# Mutating a minibinder against MazF

The target is the mRNA interferase MazF from Nocardiopsis.

Target sequence: METEEGEQERKPYVVVSNNQRNRALGDCLAVRLTTTRKEAYTTVVPLGPADAPLRGYVLCDEITLLFNDELLEDIGALSHATMTTVATGLKAALGLP

Starting binder sequence: GLSEEEKEIFKKIIELLKKAPNMSREDKRKLVEYTFRIIARFARTGGSSAAIALLYLLLSGMQ

This is the structural model for those sequences.
């Protein structure tokens, strides 16, 4: 999953849908990355030192649709450990085992 | 296990997802966000098969 900046307000997002689907449909599914301080929960995943220079929290329960031309800048990738935690957070947000 | 109300919601979402290619970008975004909330509701209330079906449709696209 890649971290992108959206067109409006230039907010950061983590793209969580696969690249093949994204290219085919011209859009992607994404969750917010925020620097607003949050208490960590199963669905609110803090970034760690391995994610530097990216910092903040992934809000796994705020899944949205972004069109590919709304993705303005690739600002980096999250570490494997963080992406594993995000995957668990997405399952929890959707009520999936 | 969906209730009658939940079955109607499921049918309505499927119908709307079929119309999604002709929606404005904002309406499509709202529909996707709403569909994820319904997926979570169905998973909690014993409608896991319906939740997985909706998730599959969103991930695979509607063409």
């Amino acid at each position: 999953m890649e971290t992108e900046e959206g067109e409006q307000e230039r907010k950061p997002y983590v793209v969580v849908s696969n690249n093949q689907r994204n290219r085919a449909l011209g859009d992607c599914l994404a969750v917010r990355l925020t620097t607003t301080r949050k208490e960590a929960y199963t669905t609110v995943v803090p970034l760690g030192p391995a994610d530097a220079p990216l910092r903040g929290y992934v809000l796994c329960d705020e899944i949205t649709l972004l069109f590919n031309d709304e993705l303005l800048e690739d600002i980096g990738a999250l570490s494997h450990a963080t992406m594993t935690t995000v995957a668990t957070g997405l399952k929890a947000a959707l009520g999936l085992p | 296990g969906l209730s009658e109300e939940e079955k109607e919601i499921f049918k309505k979402i499927i119908e709307l997802l079929k119309k999604a290619p002709n929606m404005s970008r904002e309406d499509k975004r709202k529909l996707v966000e709403y569909t994820f909330r319904i997926i979570a509701r169905f998973a909690r209330t014993g409608g896991s098969s319906a939740a997985i079906a909706l998730l599959y449709l969103l991930l695979s696209g509607m063409q």

All structures and binding effects described here come from computation, and none is an experimental result.

## Around the target's L94

The first mutant combines F36→L in binder helix 2 with I52→N in helix 3, and predicted affinity increases. F36 lies against the target's L29, I63 and L94; the smaller leucine keeps I63 and L94 but no longer reaches L29. I52 only grazes the target's L96, whereas asparagine rests against it. The binder also settles into a different position, bringing its P21 onto target L25, its V32 onto target L29 and its A43 onto target L96. In exchange, binder K28 leaves target L65, and binder E33 loses its hydrogen bond and packing with target T64.

The new seating may suit these hydrophobic residues better, though neither mutation can be credited alone. This mutant becomes the incumbent, the best design so far, on which the next mutants are built and against which they are judged.

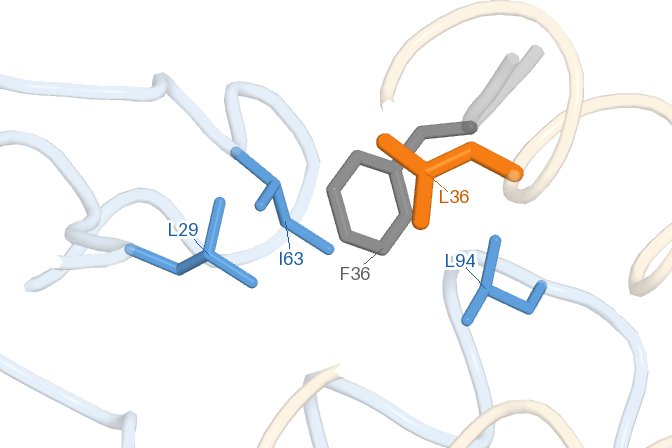
F36→L beside target L29, I63 and L94, with the old side chain in gray, the new one in orange and target residues in blue. Only one of the repeated predictions is pictured each time, with dashes for its possible hydrogen bonds; the description keeps to bonds found in a majority of the models.

A51→Q, in helix 3, is computed to be unfavorable. The alanine sits against the target's L96, and glutamine trades that contact for a hydrogen bond to the backbone of target L94. Binder E33 recovers its bond to target T64 and binder L59 bonds to target R21, but the binder's P21 and V32 come away from target L25 and L29, and its K28 loses a salt bridge to target D27. A longer side chain here probably disturbs the fit by more than the added hydrogen bonds repay. The incumbent keeps A51.

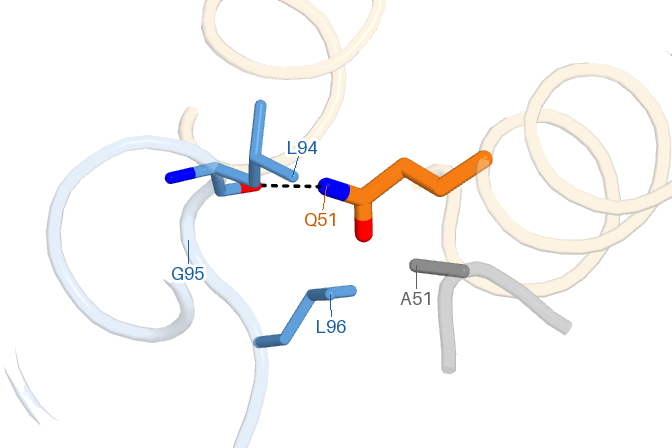
A51→Q with target L94, G95 and L96.

With L36→K and L55→G, the modelled interface deteriorates sharply. In the incumbent, both binder leucines touch the target's L94, and L36 also touches target I63. Lysine replaces that packing with a hydrogen bond to the I63 backbone, while glycine makes no lasting contact. The likely cost is the loss of nonpolar cover over L94, and glycine also tends to destabilize helices. Neither mutation is kept.

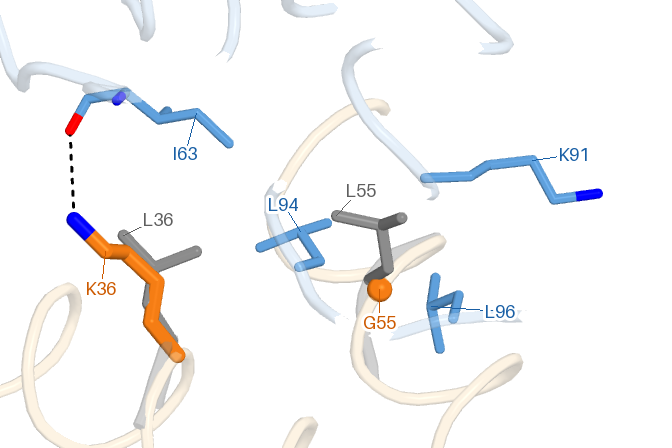
L36→K and L55→G with target I63, K91, L94 and L96.

## The F67 patch and the length of helix 3

Pairing R29→L with L36→D, both in helix 2, is expected to hurt badly. Binder R29 hydrogen-bonds to the backbone of target L65, leans on target F67 and forms a salt bridge with target E70. The mutant cannot be placed on the target with confidence, so its contacts cannot be read. Aspartate at binder position 36 is a reasonable suspect, because burying a charge against the target's I63 and L94 would be costly, but the two effects are not separated. The incumbent stands.

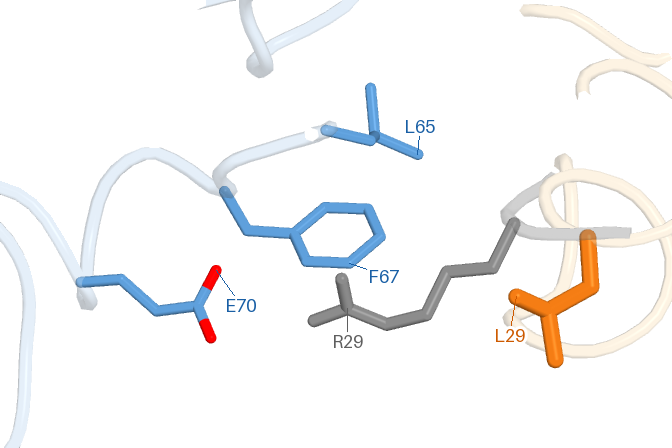
R29→L near target L65, F67 and E70, with the mutant superimposed on the incumbent's pose.

For A51→L and L58→Y, both in helix 3, predicted affinity decreases steeply. The binder loses A51's contact with target L96, along with L58's packing against target L29 and its backbone hydrogen bond to target R21. Neither larger replacement finds a stable partner, and the binder moves. Some contacts form, including binder N52 and Y56 with target L94, but others break, including binder V32 with target L29 and binder L36 with target L94. Bigger side chains need not bury more surface, and here they seem to unseat the helix. Both are dropped.

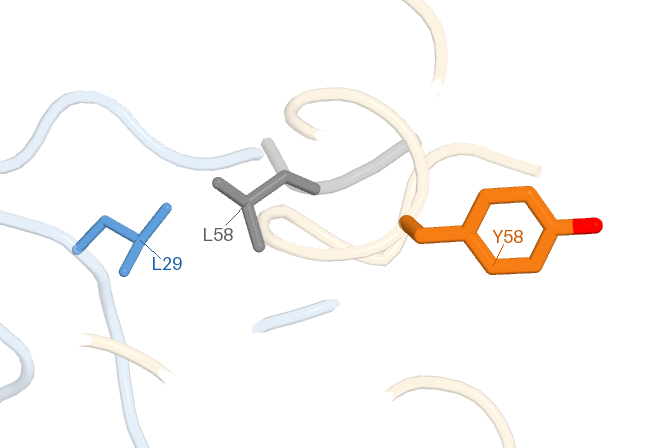
L58→Y beside target L29.

The next mutant carries T45→A in helix 2 and S48→F in helix 3, and it is computed to be unfavorable. Binder position 45 has no regular target contact with either residue. S48 only brushes the target's L96 and P97, and phenylalanine lies against both. Farther away, however, binder P21 leaves target L25 and the salt bridge from binder K28 to target D27 breaks. These distant losses may outweigh the local gain, though the contacts do not show which mutation causes them. The incumbent is unchanged.

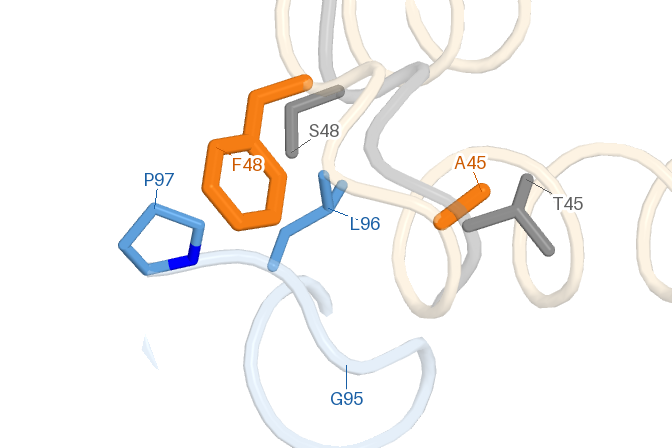
S48→F and T45→A with target G95, L96 and P97.

When R29→L is combined with A43→V in helix 2, the modelled interface deteriorates greatly. Leucine at binder position 29 touches the target's L65 and F67 but cannot make arginine's hydrogen bond or salt bridge. Valine meets target G95 and L96, just as alanine does. Elsewhere, binder P21 loses target L25 and binder L36 loses target L94. Valine is bulkier than alanine and less comfortable in a helix, so it may disturb the nearby packing; the result cannot simply be charged to the missing arginine. Neither mutation is carried forward.

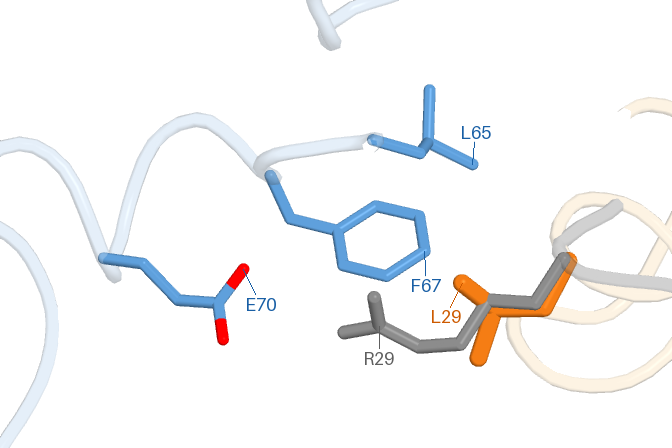
R29→L with target L65, F67 and E70.

L58→Q in helix 3 and Q63→T in the binder's tail are together expected to hurt severely. No reliable bound arrangement emerges for this mutant. In the incumbent, Q63 has no persistent target contact, whereas L58 covers target L29 and bonds through its backbone to target R21. Making that leucine polar is therefore the more plausible cause, though it is not isolated. The incumbent remains.

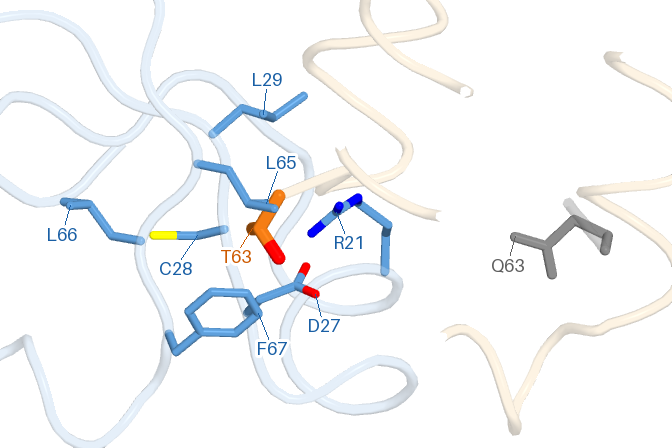
Q63→T, superimposed on the incumbent's pose, with target R21, D27, C28, L29, L65, L66 and F67.

## Polar contacts near the target's D27 and N18

With K28→R in helix 2 and S60→N in helix 3, predicted affinity increases. Binder R28 does what the lysine does: it hydrogen-bonds to the backbone of target L25, pairs with target D27 and rests on target F67. Its broad, flat guanidinium group may make those interactions with better geometry. Binder S60 only skims the target's N18 and R21, while the longer asparagine sits against N18. Either change could supply the gain, and both pass into the new incumbent.

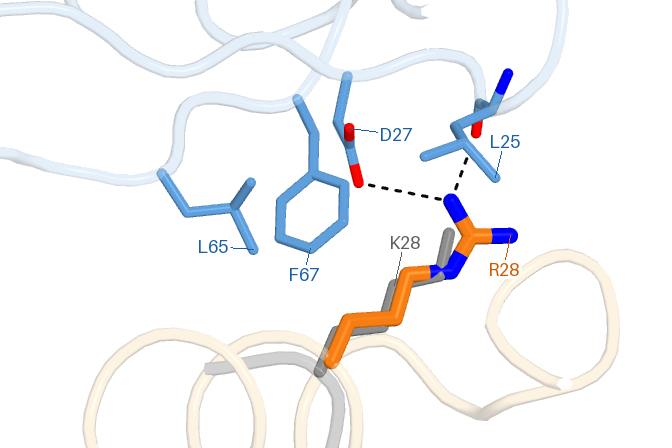
K28→R with target L25, D27, L65 and F67.

R25→H together with L36→H, both in helix 2, is computed to be highly unfavorable, and the mutant's placement on the target is uncertain. Binder R25 normally lies on target F67 and forms a salt bridge with target D69. Histidine is shorter and mostly uncharged at neutral pH, so it is probably a poor substitute. At binder position 36, it would put a polar ring against the target's I63 and L94. Every polar replacement for L36 so far belongs to a much poorer mutant, although always with a second mutation. Neither histidine is kept.

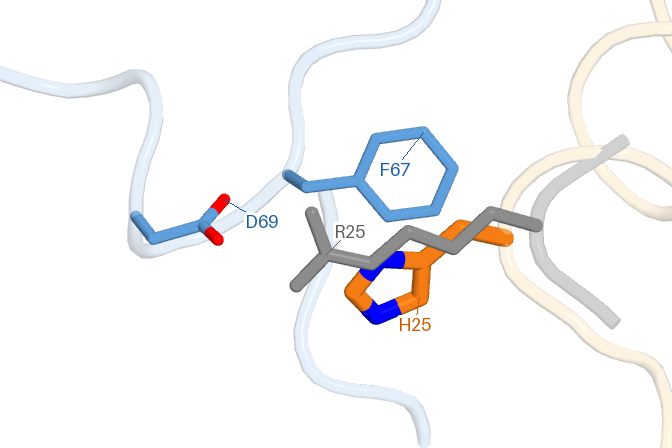
R25→H with target F67 and D69.

The combination of L59→N in helix 3 and G61→E in the following loop makes the modelled interface deteriorate markedly. Binder L59 nestles against the target's V16, S17 and L29 and shares a main-chain hydrogen bond with target N18. Asparagine preserves the bond, which needs no particular side chain, but loses the packing. Glutamate lies against target R21 and A24, where glycine only grazes R21. Binder A51 also leaves target L96, and binder N60 leaves target N18. The new contacts at the edge apparently cannot replace the lost packing, and the incumbent stays.

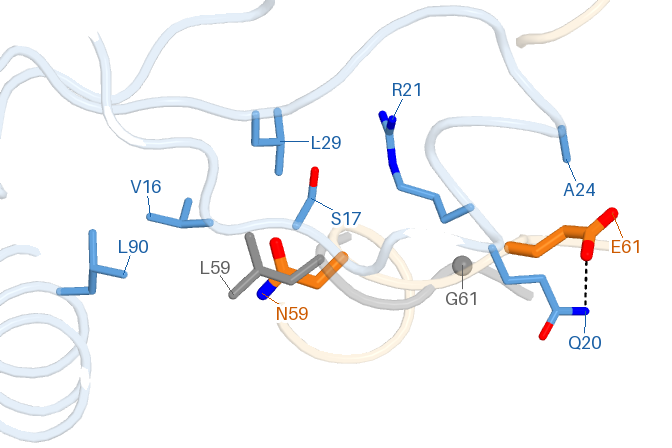
L59→N and G61→E with target V16, S17, Q20, R21, A24, L29 and L90.

For R28→Q with A40→R, both in helix 2, predicted affinity decreases by a wide margin. Glutamine at binder position 28 still touches target F67, but the salt bridge to target D27 and the hydrogen bond to target L25 disappear. Binder P21 loses L25 as well. At binder position 40, a faint contact with target L94 gives way to a hydrogen bond to the backbone of target A93. Removing the positive charge opposite D27 is the likelier problem. Both mutations are discarded.

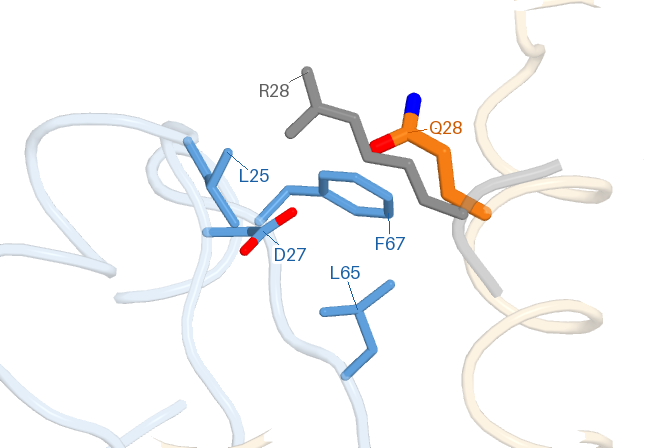
R28→Q with target L25, D27, L65 and F67.

R29→D in helix 2, paired with N60→Q in helix 3, is expected to hurt considerably. Aspartate scarcely reaches the target's L65 and F67, and it loses arginine's hydrogen bond and its salt bridge to target E70. Binder Q60 keeps the contact with target N18, while binder P21 slips off target L25. Suspicion falls mainly on the aspartate, which offers little surface to F67 and brings a negative charge toward E70. The incumbent retains R29 and N60.

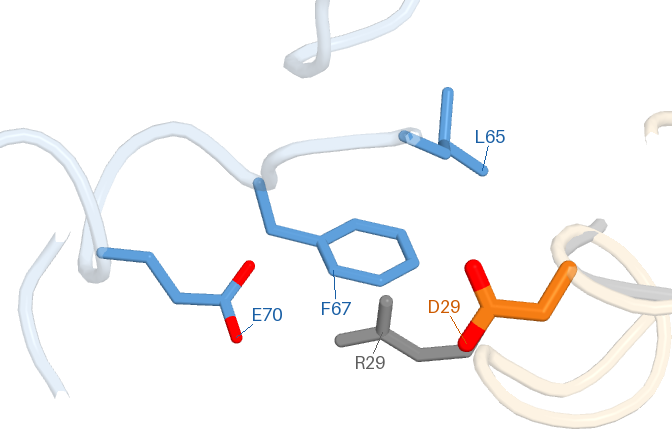
R29→D with target L65, F67 and E70.

## The target's P97 and the flanks of helix 2

With S48→Y alone, in helix 3, the modelled interface improves. Serine's glancing contacts with the target's L96 and P97 become solid packing against P97. Aromatic rings often sit well against proline, which may explain the gain. Phenylalanine also reaches P97, yet its mutant fares worse. That mutant includes T45→A and lacks R28 and N60, so the difference cannot be assigned to tyrosine's hydroxyl group. The Y48 mutant becomes the incumbent.

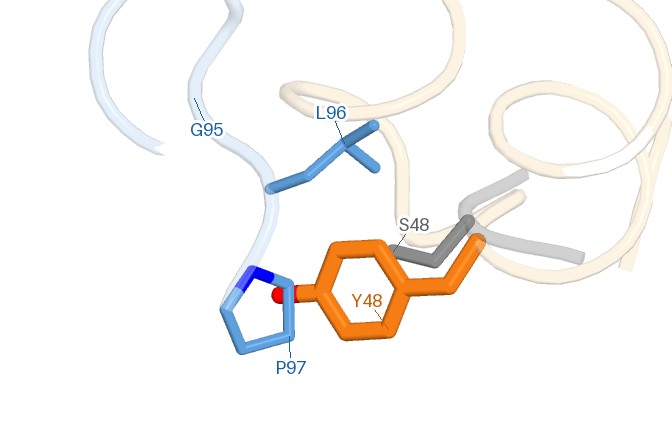
S48→Y with target G95, L96 and P97.

R29→I, in helix 2, leaves predicted affinity essentially unchanged. Isoleucine stays against target F67 but gives up the hydrogen bond to target L65 and the salt bridge to target E70. Binder R28 also comes off F67. Arginine's polar bonds thus appear dispensable, perhaps because they barely repay the cost of removing water from the charged groups. This also cautions against blaming the earlier R29→L results on those lost bonds. Without a gain, the incumbent keeps R29.

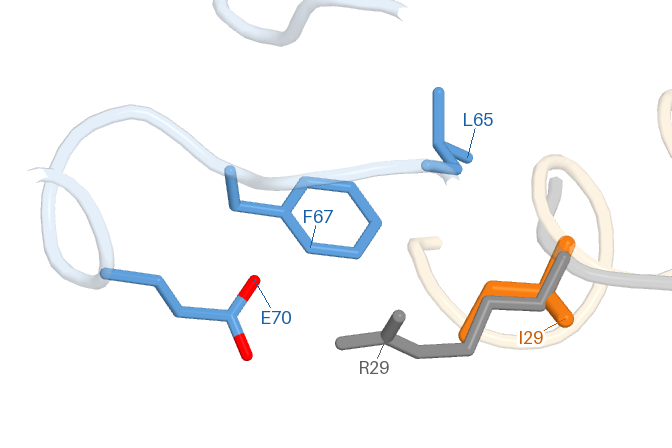
R29→I with target L65, F67 and E70.

P21→K, in the loop before helix 2, together with A40→R is computed to be about neutral. Proline rests against the target's L25, whereas lysine only brushes target A24 and L25. Arginine at binder position 40 makes fuller contact with target L94 than alanine does. A loss and a gain may cancel, or both may matter little. Since A40→R is tolerated here, R28→Q looks all the more responsible for the earlier decline of that pair. The incumbent is retained.

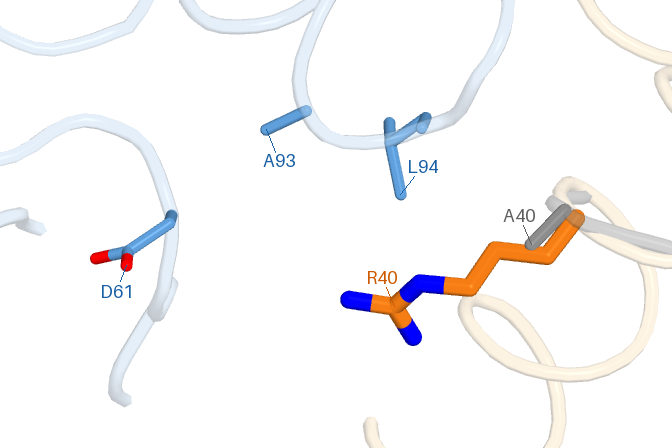
A40→R with target D61, A93 and L94.

## The interface as a whole

The best design carries K28→R, F36→L, S48→Y, I52→N and S60→N. Its predicted affinity is far higher than the starting binder's, and its interface is modelled with confidence.

Final binder sequence: GLSEEEKEIFKKIIELLKKAPNMSREDRRKLVEYTLRIIARFARTGGYSAANALLYLLLNGMQ

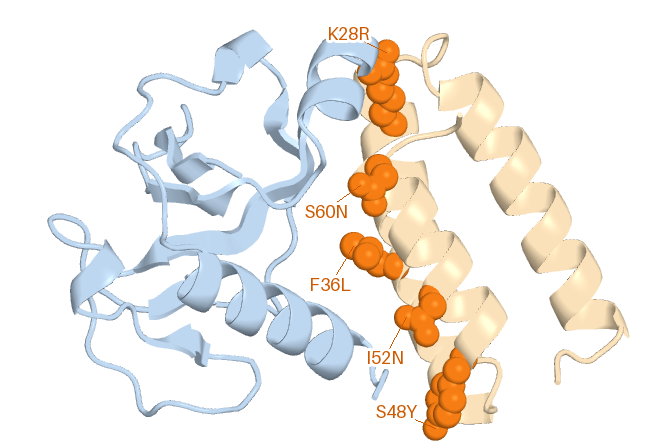
The final complex, with the target in pale blue, the binder in pale orange and the side chains that differ from the start as orange spheres.

The predictions favor a binder that covers the target's hydrophobic surface closely. Binder V32, L36, I39 and L55 provide nonpolar side chains for the patch formed by target L29, I63, L65 and L94. Binder L58 and L59 extend that cover across target L29 toward V16 and S17, with backbone hydrogen bonds to target R21 and N18. Beside the target's G95 and L96, small residues are favored at binder positions 43 and 51, while tyrosine at 48 reaches target P97.

At the polar edge, the predictions favor a positive side chain at binder position 28 for target D27, with R25 facing target D69 and N60 resting on target N18. Binder position 29 accepts arginine or isoleucine against target F67.

The changes to avoid are polar or charged residues at binder positions 36, 58 and 59, glycine at 55, extra bulk at 43, 51 or 58, loss of positive charge at 25 or 28, and aspartate at 29. Apart from A51→Q, these warnings rest on paired mutations, so they are inferences about each position. Across the mutants, the predictions favor preserving the overall fit over adding a hydrogen bond that disrupts it.